# Mutating a minibinder at its interface with CsiR

The binder covered a surface of the HTH-type transcriptional repressor CsiR, from Staphylococcaceae, made up of a loop and the helices beside it. The loop offered a proline and a methionine, one helix offered aromatic rings, and charged side chains lay among them.

Target sequence: MIDKSTNSLYHQMRDDILNGVFKEQEKLTEAKLASQYNVSRTPIREVIRQLEFEYLIKDNYINIPDKEQIRNLFEMRKLIEAHSIKKAILLFQKSDIDEMKELIKIAREDNFEKTMIANQQFHEKIVSATKNPYLTSTYDQLNTVIYLFRKMVVEKERPMLLDEHEEIVKAIEDRDEILAVQLLMEHLDKDLEFGLYYLG

Starting sequence of the 76-residue minibinder: GAARYRLERALDDALIDIMKRFAEGEGEEDGELIREARALVRASRRAAPRSARARNVLRLAEPLLRVIEARWRRSQ

Here is the predicted structure of the unmutated complex.
Amino acid sequence: MIDKSTNSLYHQMRDDILNGVFKEQEKLTEAKLASQYNVSRTPIREVIRQLEFEYLIKDNYINIPDKEQIRNLFEMRKLIEAHSIKKAILLFQKSDIDEMKELIKIAREDNFEKTMIANQQFHEKIVSATKNPYLTSTYDQLNTVIYLFRKMVVEKERPMLLDEHEEIVKAIEDRDEILAVQLLMEHLDKDLEFGLYYLG
Amino acid sequence: GAARYRLERALDDALIDIMKRFAEGEGEEDGELIREARALVRASRRAAPRSARARNVLRLAEPLLRVIEARWRRSQ
Repeated sequence: MIDKSTNSLYHQMRDDILNGVFKEQEKLTEAKLASQYNVSRTPIREVIRQLEFEYLIKDNYINIPDKEQIRNLFEMRKLIEAHSIKKAILLFQKSDIDEMKELIKIAREDNFEKTMIANQQFHEKIVSATKNPYLTSTYDQLNTVIYLFRKMVVEKERPMLLDEHEEIVKAIEDRDEILAVQLLMEHLDKDLEFGLYYLG
Repeated sequence: GAARYRLERALDDALIDIMKRFAEGEGEEDGELIREARALVRASRRAAPRSARARNVLRLAEPLLRVIEARWRRSQ
């Protein structure tokens, strides 16, 4: 099914970026990538353009956000998540709460990769409360950039991160909107400051 | 229990506060940050045998202290 090769190429290249196949200082030229993936330059050019639109590539390099970009991404993240957690307070049922508790349990396993993924899924679950595909699609794009940043730059977990997740879940379970919003915003602020330190 | 949790939270809060003030400043507070980072290292080391979270704070606080000390020395 070669006719779908551009979409397949996009997913392969995106996954390779997120899995660290490309070094930070590696220039991602059309010629090099066409050779590496054994395809012509036309689909490569299209995929690069899409990845640039998604902020994963900039000026032919993997996009590692600077401090200003990270602050801007977290500003958007805070807006989306503050709105979303208010929806979660209203809409989440016991099964939703149990899912969030399971994600925290998975994140406590001694495996950094599982921890990062489970923590990302924790926030994605909150955003899913909006049931708004425009909002969740936008959130997914910005969160992918933050994930890449954390994987390539930070490589550390903040010590009390998961205890903060537990407090947030408890506030949602208790339907305490004011506390849930406050805890989530404080949590995101601490994650931002932790990340900014590693940007030197 | 509750006493350990409060200690662990205090250690993490101190770590984040020192990191923030170091990153936002240009060295004007580094003498104070050194004193605070040293206190954080000592408290974390005391808790480390019985607390994984304190061990994690210690692993982060020691390099942080060295970075602050290096910048402070350059400013002298």

All structures and binding outcomes here were predicted by computer, and none was measured in an experiment.

The binder's first helix ran from the target's Met160 and Glu167, past Arg158 and Lys190, to Phe194 and Tyr197. Its third helix rested mainly on the target's Pro159. Each mutant was made from, and compared with, the reference, meaning the best design up to that point.

## R9H+D12I+L64F

Binder residues Arg9 and Asp12 formed salt bridges with the target's Glu167 and Arg158, respectively, and Leu64 lay against target Tyr197. Introducing R9H+D12I+L64F greatly decreased predicted affinity. No reliable bound arrangement emerged. Removing both charged side chains may have been responsible, but the larger residue at position 64 could also have contributed.

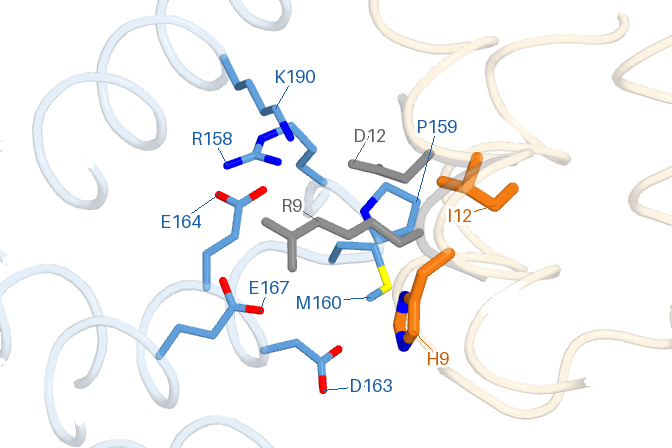
D12I and R9H are overlaid on the earlier pose near target Arg158 and Glu167, with old side chains gray, new ones orange and target residues blue. These views use one predicted model apiece and draw its polar contacts as dashes; only those that persist from model to model count as bonds in the text.

## Y5M+R9N+I16F

The binder's Tyr5 and Arg9 both engaged target Glu167, through a hydrogen bond and a salt bridge, while Ile16 touched target Arg158 and Phe194. The binder bearing Y5M+R9N+I16F fell far below the reference in the prediction and could not be placed with confidence. Methionine lacks tyrosine's hydroxyl and asparagine lacks arginine's charge, so a weaker hold on Glu167 was one plausible cause.

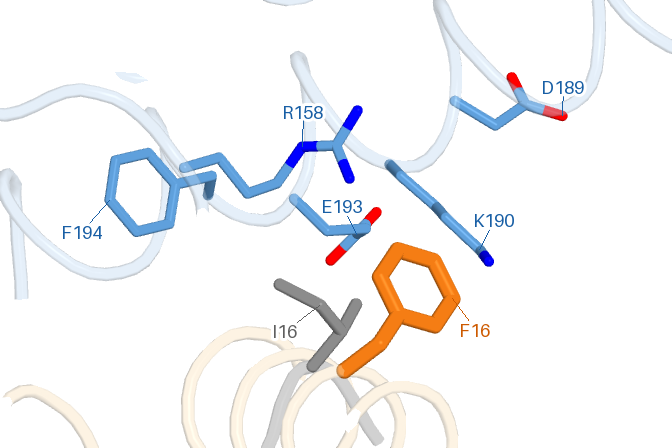
I16F is shown with target Arg158, Lys190 and Phe194.

## K20R+E26G+V57I

On the binder, Lys20 lay against target Glu193 and Val57 against target Pro159, whereas the loop residue Glu26 had no lasting contact. Incorporating K20R+E26G+V57I was predicted to reduce affinity sharply. The binding geometry became uncertain. Both interface mutations were chemically conservative, and the contacts did not explain so large a loss.

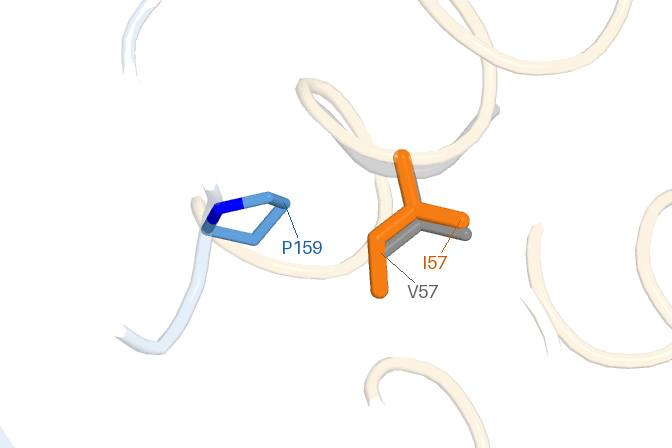
V57I is superimposed on the earlier pose beside target Pro159.

## A23T+G25T

Ala23, late in the binder's first helix, only grazed target Lys67, and Gly25 in the following loop had no consistent partner. For modelled binding, A23T+G25T was highly favorable, and this mutant became the reference.

Thr23 now rested on target Leu196, while Thr25 still lacked a partner. Farther away, binder Arg9 gained contact with target Met160 and a salt bridge to target Glu164. Threonine's extra bulk may have reached a nonpolar surface that alanine could not, although neither mutation was tested alone.

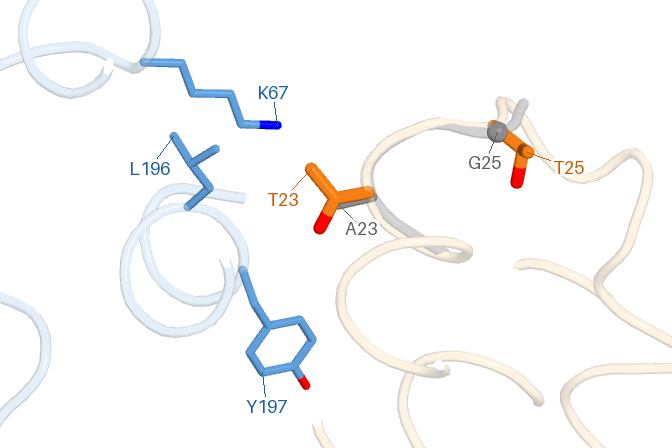
A23T and G25T are shown with target Lys67, Leu196 and Tyr197.

## D12S

The binder's Asp12 paired with target Arg158 and touched Met160, but also sat near the target's negatively charged Glu164. The D12S substitution strongly reduced computed affinity and left no dependable model of the complex. In this background, the salt bridge apparently mattered more than any relief from charge repulsion.

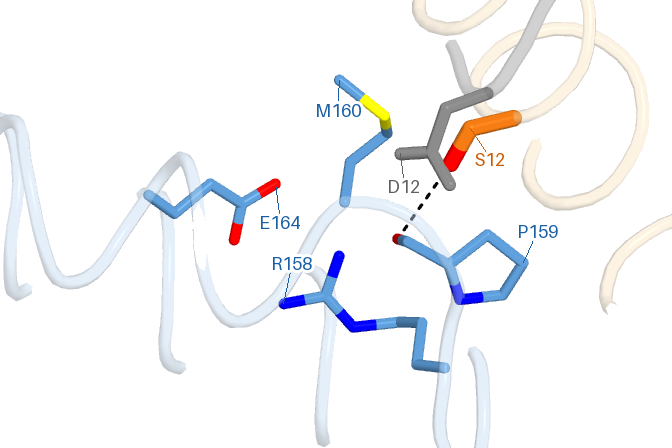
D12S is shown among target Arg158, Pro159, Met160 and Glu164.

## E8Y+I16V+F22I

Along the binder's first helix, Glu8 touched target Met160, Ile16 touched target Arg158, Lys190 and Phe194, and Phe22 met target Tyr197. There was reason to expect that E8Y+I16V+F22I made binding neither stronger nor weaker, and the reference was retained.

Tyr8 and Ile22 kept their predecessors' partners, while Val16 exchanged target Phe194 for Glu193. Binder Asp12 gained a salt bridge to target Lys190, but Arg9 lost its recently acquired contacts. The gains and losses may have cancelled.

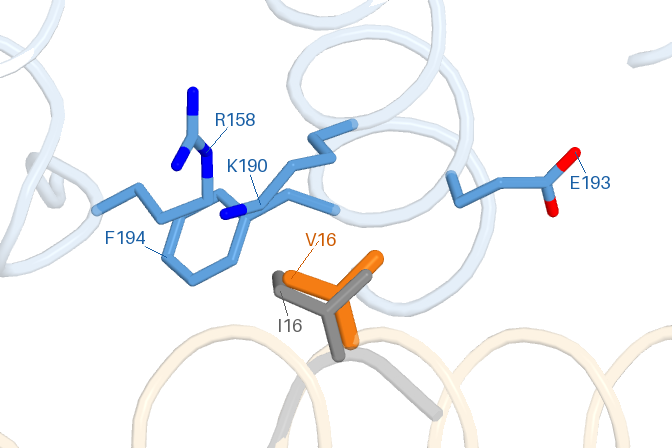
I16V is shown with target Arg158, Lys190, Glu193 and Phe194.

## K20N

The binder's Lys20 lay against target Glu193. Introducing K20N greatly decreased predicted affinity, and the binder's position became uncertain. Asparagine is shorter and uncharged, so it may have suited the glutamate poorly. Charge alone might not suffice, however, since arginine here had also accompanied a large loss, albeit with other mutations.

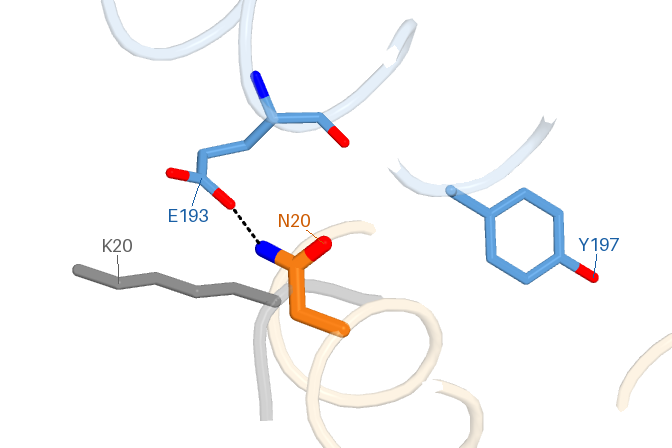
K20N is shown beside target Glu193 and Tyr197.

## R9F+L64I

Binder Arg9 bridged to the target's Glu164 and Glu167 and touched its Met160, while binder Leu64 contacted target Tyr197. The binder bearing R9F+L64I was predicted to underperform the reference by a wide margin, with no well-defined complex. A neutral ring facing acidic side chains was a likely liability, though the altered branching at position 64 could not be excluded.

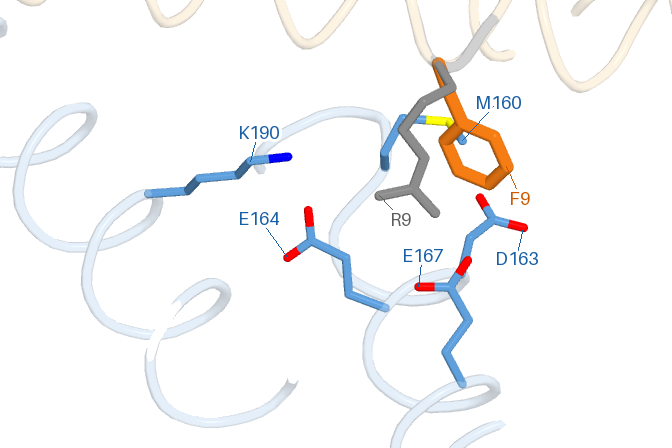
R9F is overlaid on the earlier pose near target Met160, Glu164 and Glu167.

## Y5E+R53K

The binder's Tyr5 and Arg53 both lay against target Met160 and Asp163. Tyr5 also hydrogen-bonded to target Glu167, and Arg53, from the third helix, formed a salt bridge with Asp163. Incorporating Y5E+R53K was expected to reduce affinity severely. No trustworthy placement was obtained. Glutamate may have been repelled by this acidic patch, and lysine, though still positive, lacks arginine's flat packing surface.

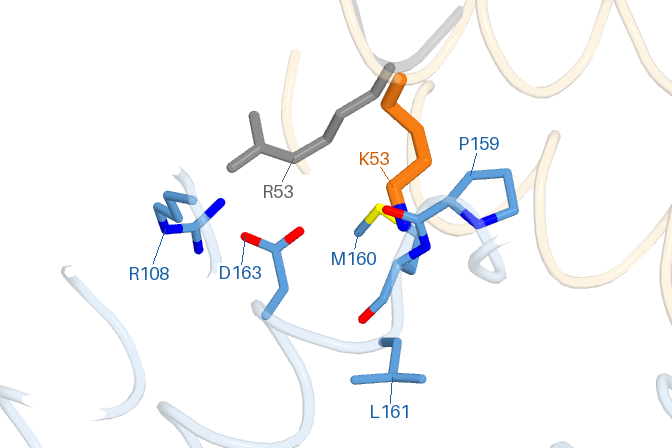
R53K is superimposed on the earlier pose near target Met160 and Asp163.

## D12L+M19G+K20R

In the binder, Asp12 paired with target Arg158, Met19 lay on target Phe194 and Tyr197, and Lys20 met target Glu193. The combination D12L+M19G+K20R was highly unfavorable for predicted binding, and the interface could not be modelled reliably. Possible causes included the lost charge at position 12 and the glycine, which offers no side chain for packing and tends to destabilize helices.

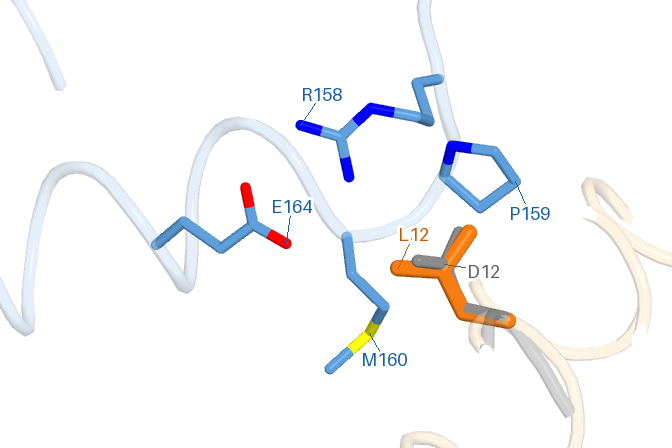
D12L is overlaid on the earlier pose beside target Arg158 and Met160.

## F22I

The binder's Phe22 rested against target Tyr197. The F22I substitution enhanced predicted affinity and joined A23T+G25T in the reference.

Ile22 kept the Tyr197 contact. Elsewhere, binder Met19 reached target Tyr198, and binder Asp12 added a salt bridge to target Lys190. A smaller nonpolar side chain may have let the first helix settle more closely. The same mutation had brought no net gain alongside E8Y+I16V, suggesting that those companions had masked its benefit.

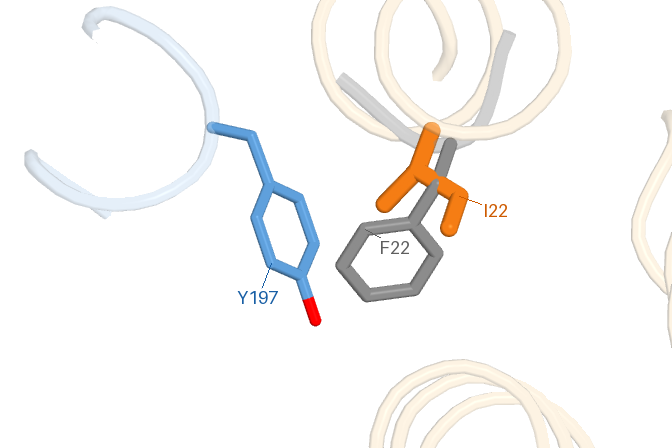
F22I is shown against target Tyr197.

## Y5K+D12Q+I16Y

Binder Tyr5 hydrogen-bonded to target Glu167. Binder Asp12 bridged to target Arg158 and Lys190, and Ile16 lay against that same pair and target Phe194. There was reason to expect that Y5K+D12Q+I16Y made binding much weaker. The complex was left poorly defined. Glutamine could not preserve the salt bridges and tyrosine may have crowded position 16, but the individual effects were not separable.

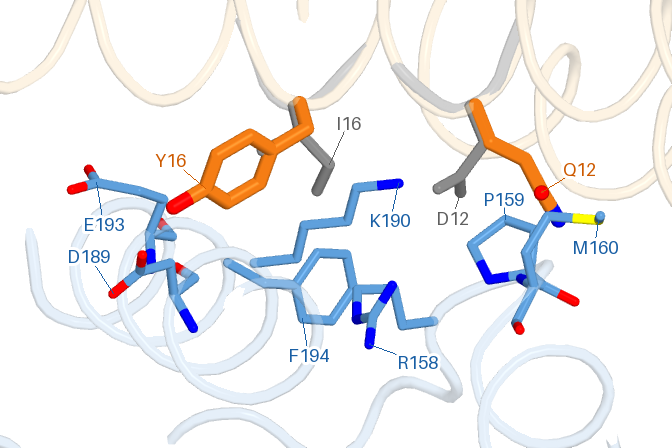
D12Q and I16Y are superimposed on the earlier pose near target Arg158, Lys190 and Phe194.

## D12L+M19S

The binder's Asp12 paired with target Arg158 and Lys190, while its Met19 lay among target Phe194, Tyr197 and Tyr198. Introducing D12L+M19S greatly decreased modelled affinity and yielded no convincing placement. The mutations put a nonpolar residue among charges and a small polar one against aromatic rings, and either mismatch could have been costly.

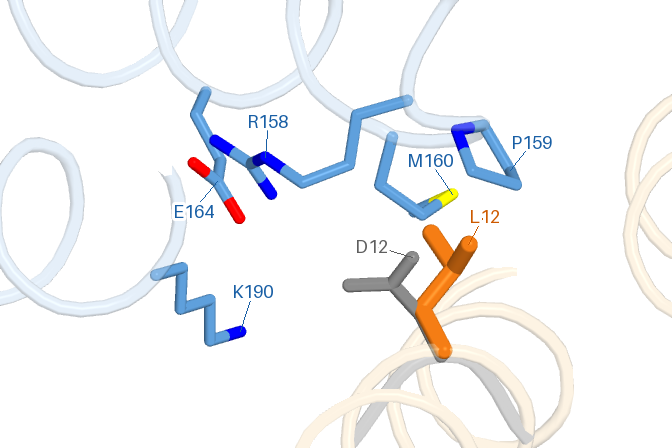
D12L is overlaid on the earlier pose near target Arg158, Glu164 and Lys190.

## D12S in the Ile22 background

With Ile22 present, binder Asp12 touched target Met160 and bridged to Lys190 as well as Arg158. The binder bearing D12S fell far short of the reference in predicted binding, and its orientation was unresolved. As before, serine alone apparently could not compensate for the lost charge pairing.

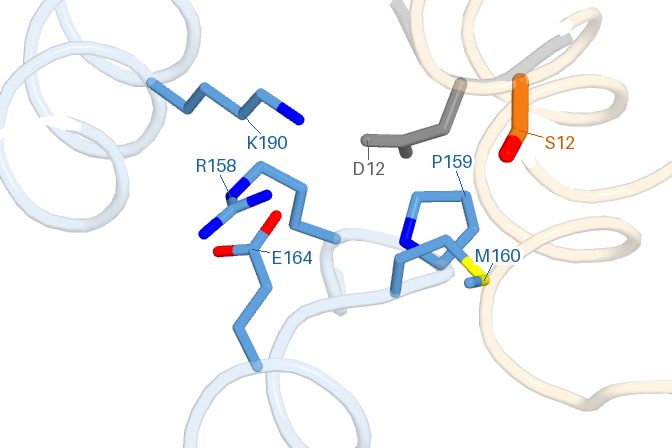
D12S is superimposed on the earlier pose beside target Arg158, Pro159 and Lys190.

## V67D

Val67, in the binder's third helix, made only glancing contact with target Tyr197. Incorporating V67D was predicted to reduce affinity drastically, and no secure binding mode remained. So slight a contact did not explain the result. Aspartate may instead have disturbed the binder's own helical packing.

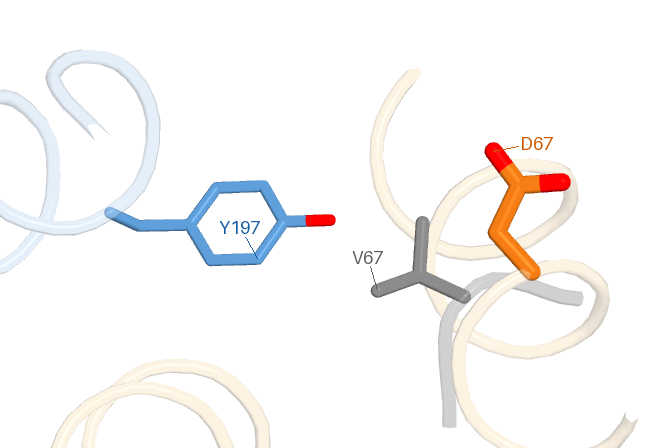
V67D is overlaid on the earlier pose near target Tyr197.

## D12S+I22V+L60V

Binder Asp12 paired with target Arg158 and Lys190, Ile22 touched target Tyr197, and Leu60 reached from the third helix to target Pro159 and Phe194. For predicted binding, D12S+I22V+L60V was favorable, and the mutant became the reference.

Ser12 hydrogen-bonded to the backbone of target Pro159 and still touched Met160. Val22 retained Tyr197, while Val60 kept Pro159 but lost Phe194. Binder Arg53 gained packing against target Asp163 and no longer lay near the like-charged target Arg108. Because D12S alone had twice been harmful, one or both valines probably changed its setting, perhaps letting the short serine approach the target loop.

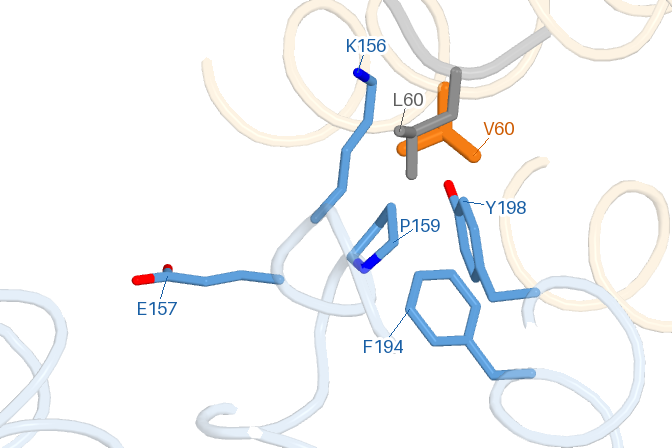
L60V is shown with target Lys156, Pro159 and Phe194.

## I16R+N56V+V57L

The binder's Ile16 sat among target Arg158, Lys190, Glu193 and Phe194, while its Asn56 and Val57 touched target Pro159. The I16R+N56V+V57L substitutions greatly reduced computed affinity.

The binder was modelled in a different position. Arg16 paired with target Glu109, Val56 touched target Glu99, Glu102 and Leu103, and Leu57 met target Ile106. Arginine may have been too large and too positive for the original site, although the mutations facing Pro159 could also have displaced the binder.

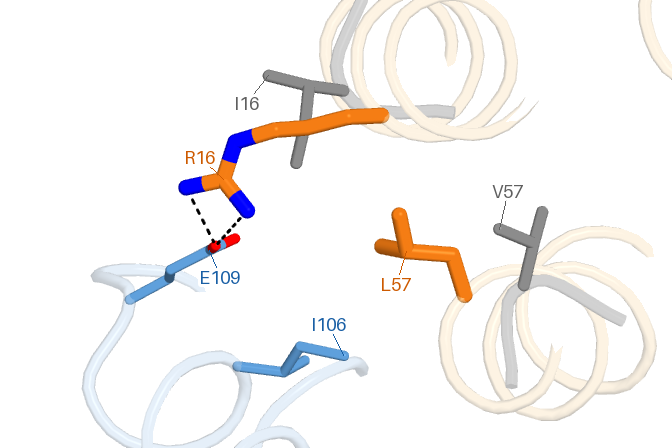
I16R and V57L are shown near target Ile106 and Glu109, with the old binder superimposed on the new pose.

## D12S+F22V+A23T+G25T+L60V

The best design carried these five mutations relative to the start. It was predicted to bind far better than the starting design, and its interface was modelled with confidence.

Final sequence: GAARYRLERALSDALIDIMKRVTETEGEEDGELIREARALVRASRRAAPRSARARNVLRVAEPLLRVIEARWRRSQ

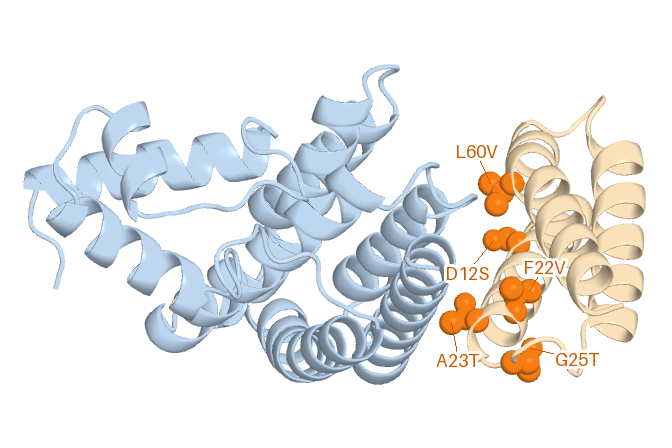
The final complex is shown with the target pale blue, the binder pale orange and the side chains that differ from the start as orange spheres.

## What the predictions favored

At the target's acidic patch, the predictions favored hydrogen-bonding and positive binder residues: Tyr5 and Arg9 facing Glu167, and Arg53 facing Asp163. In the middle of the first helix, they favored a moderately sized aliphatic residue at position 16, Met19 against the target's aromatic rings, and Lys20 beside target Glu193. Except for Lys20, these preferences were inferred from combined mutations.

Near target Leu196 and Tyr197, compact branched side chains were preferred: isoleucine or valine at binder position 22, and threonine at 23, tested only with Thr25. The target's Pro159 was covered by binder Leu15, Asn56, Val57 and Val60. Position 12 depended on its background, with aspartate favored alongside Leu60 and serine favored only together with Val22 and Val60.

The predictions argued against asparagine at binder position 20 and aspartate at 67. They also disfavored combinations that removed Tyr5 or Arg9, made position 12 nonpolar, enlarged position 16 or shortened Met19.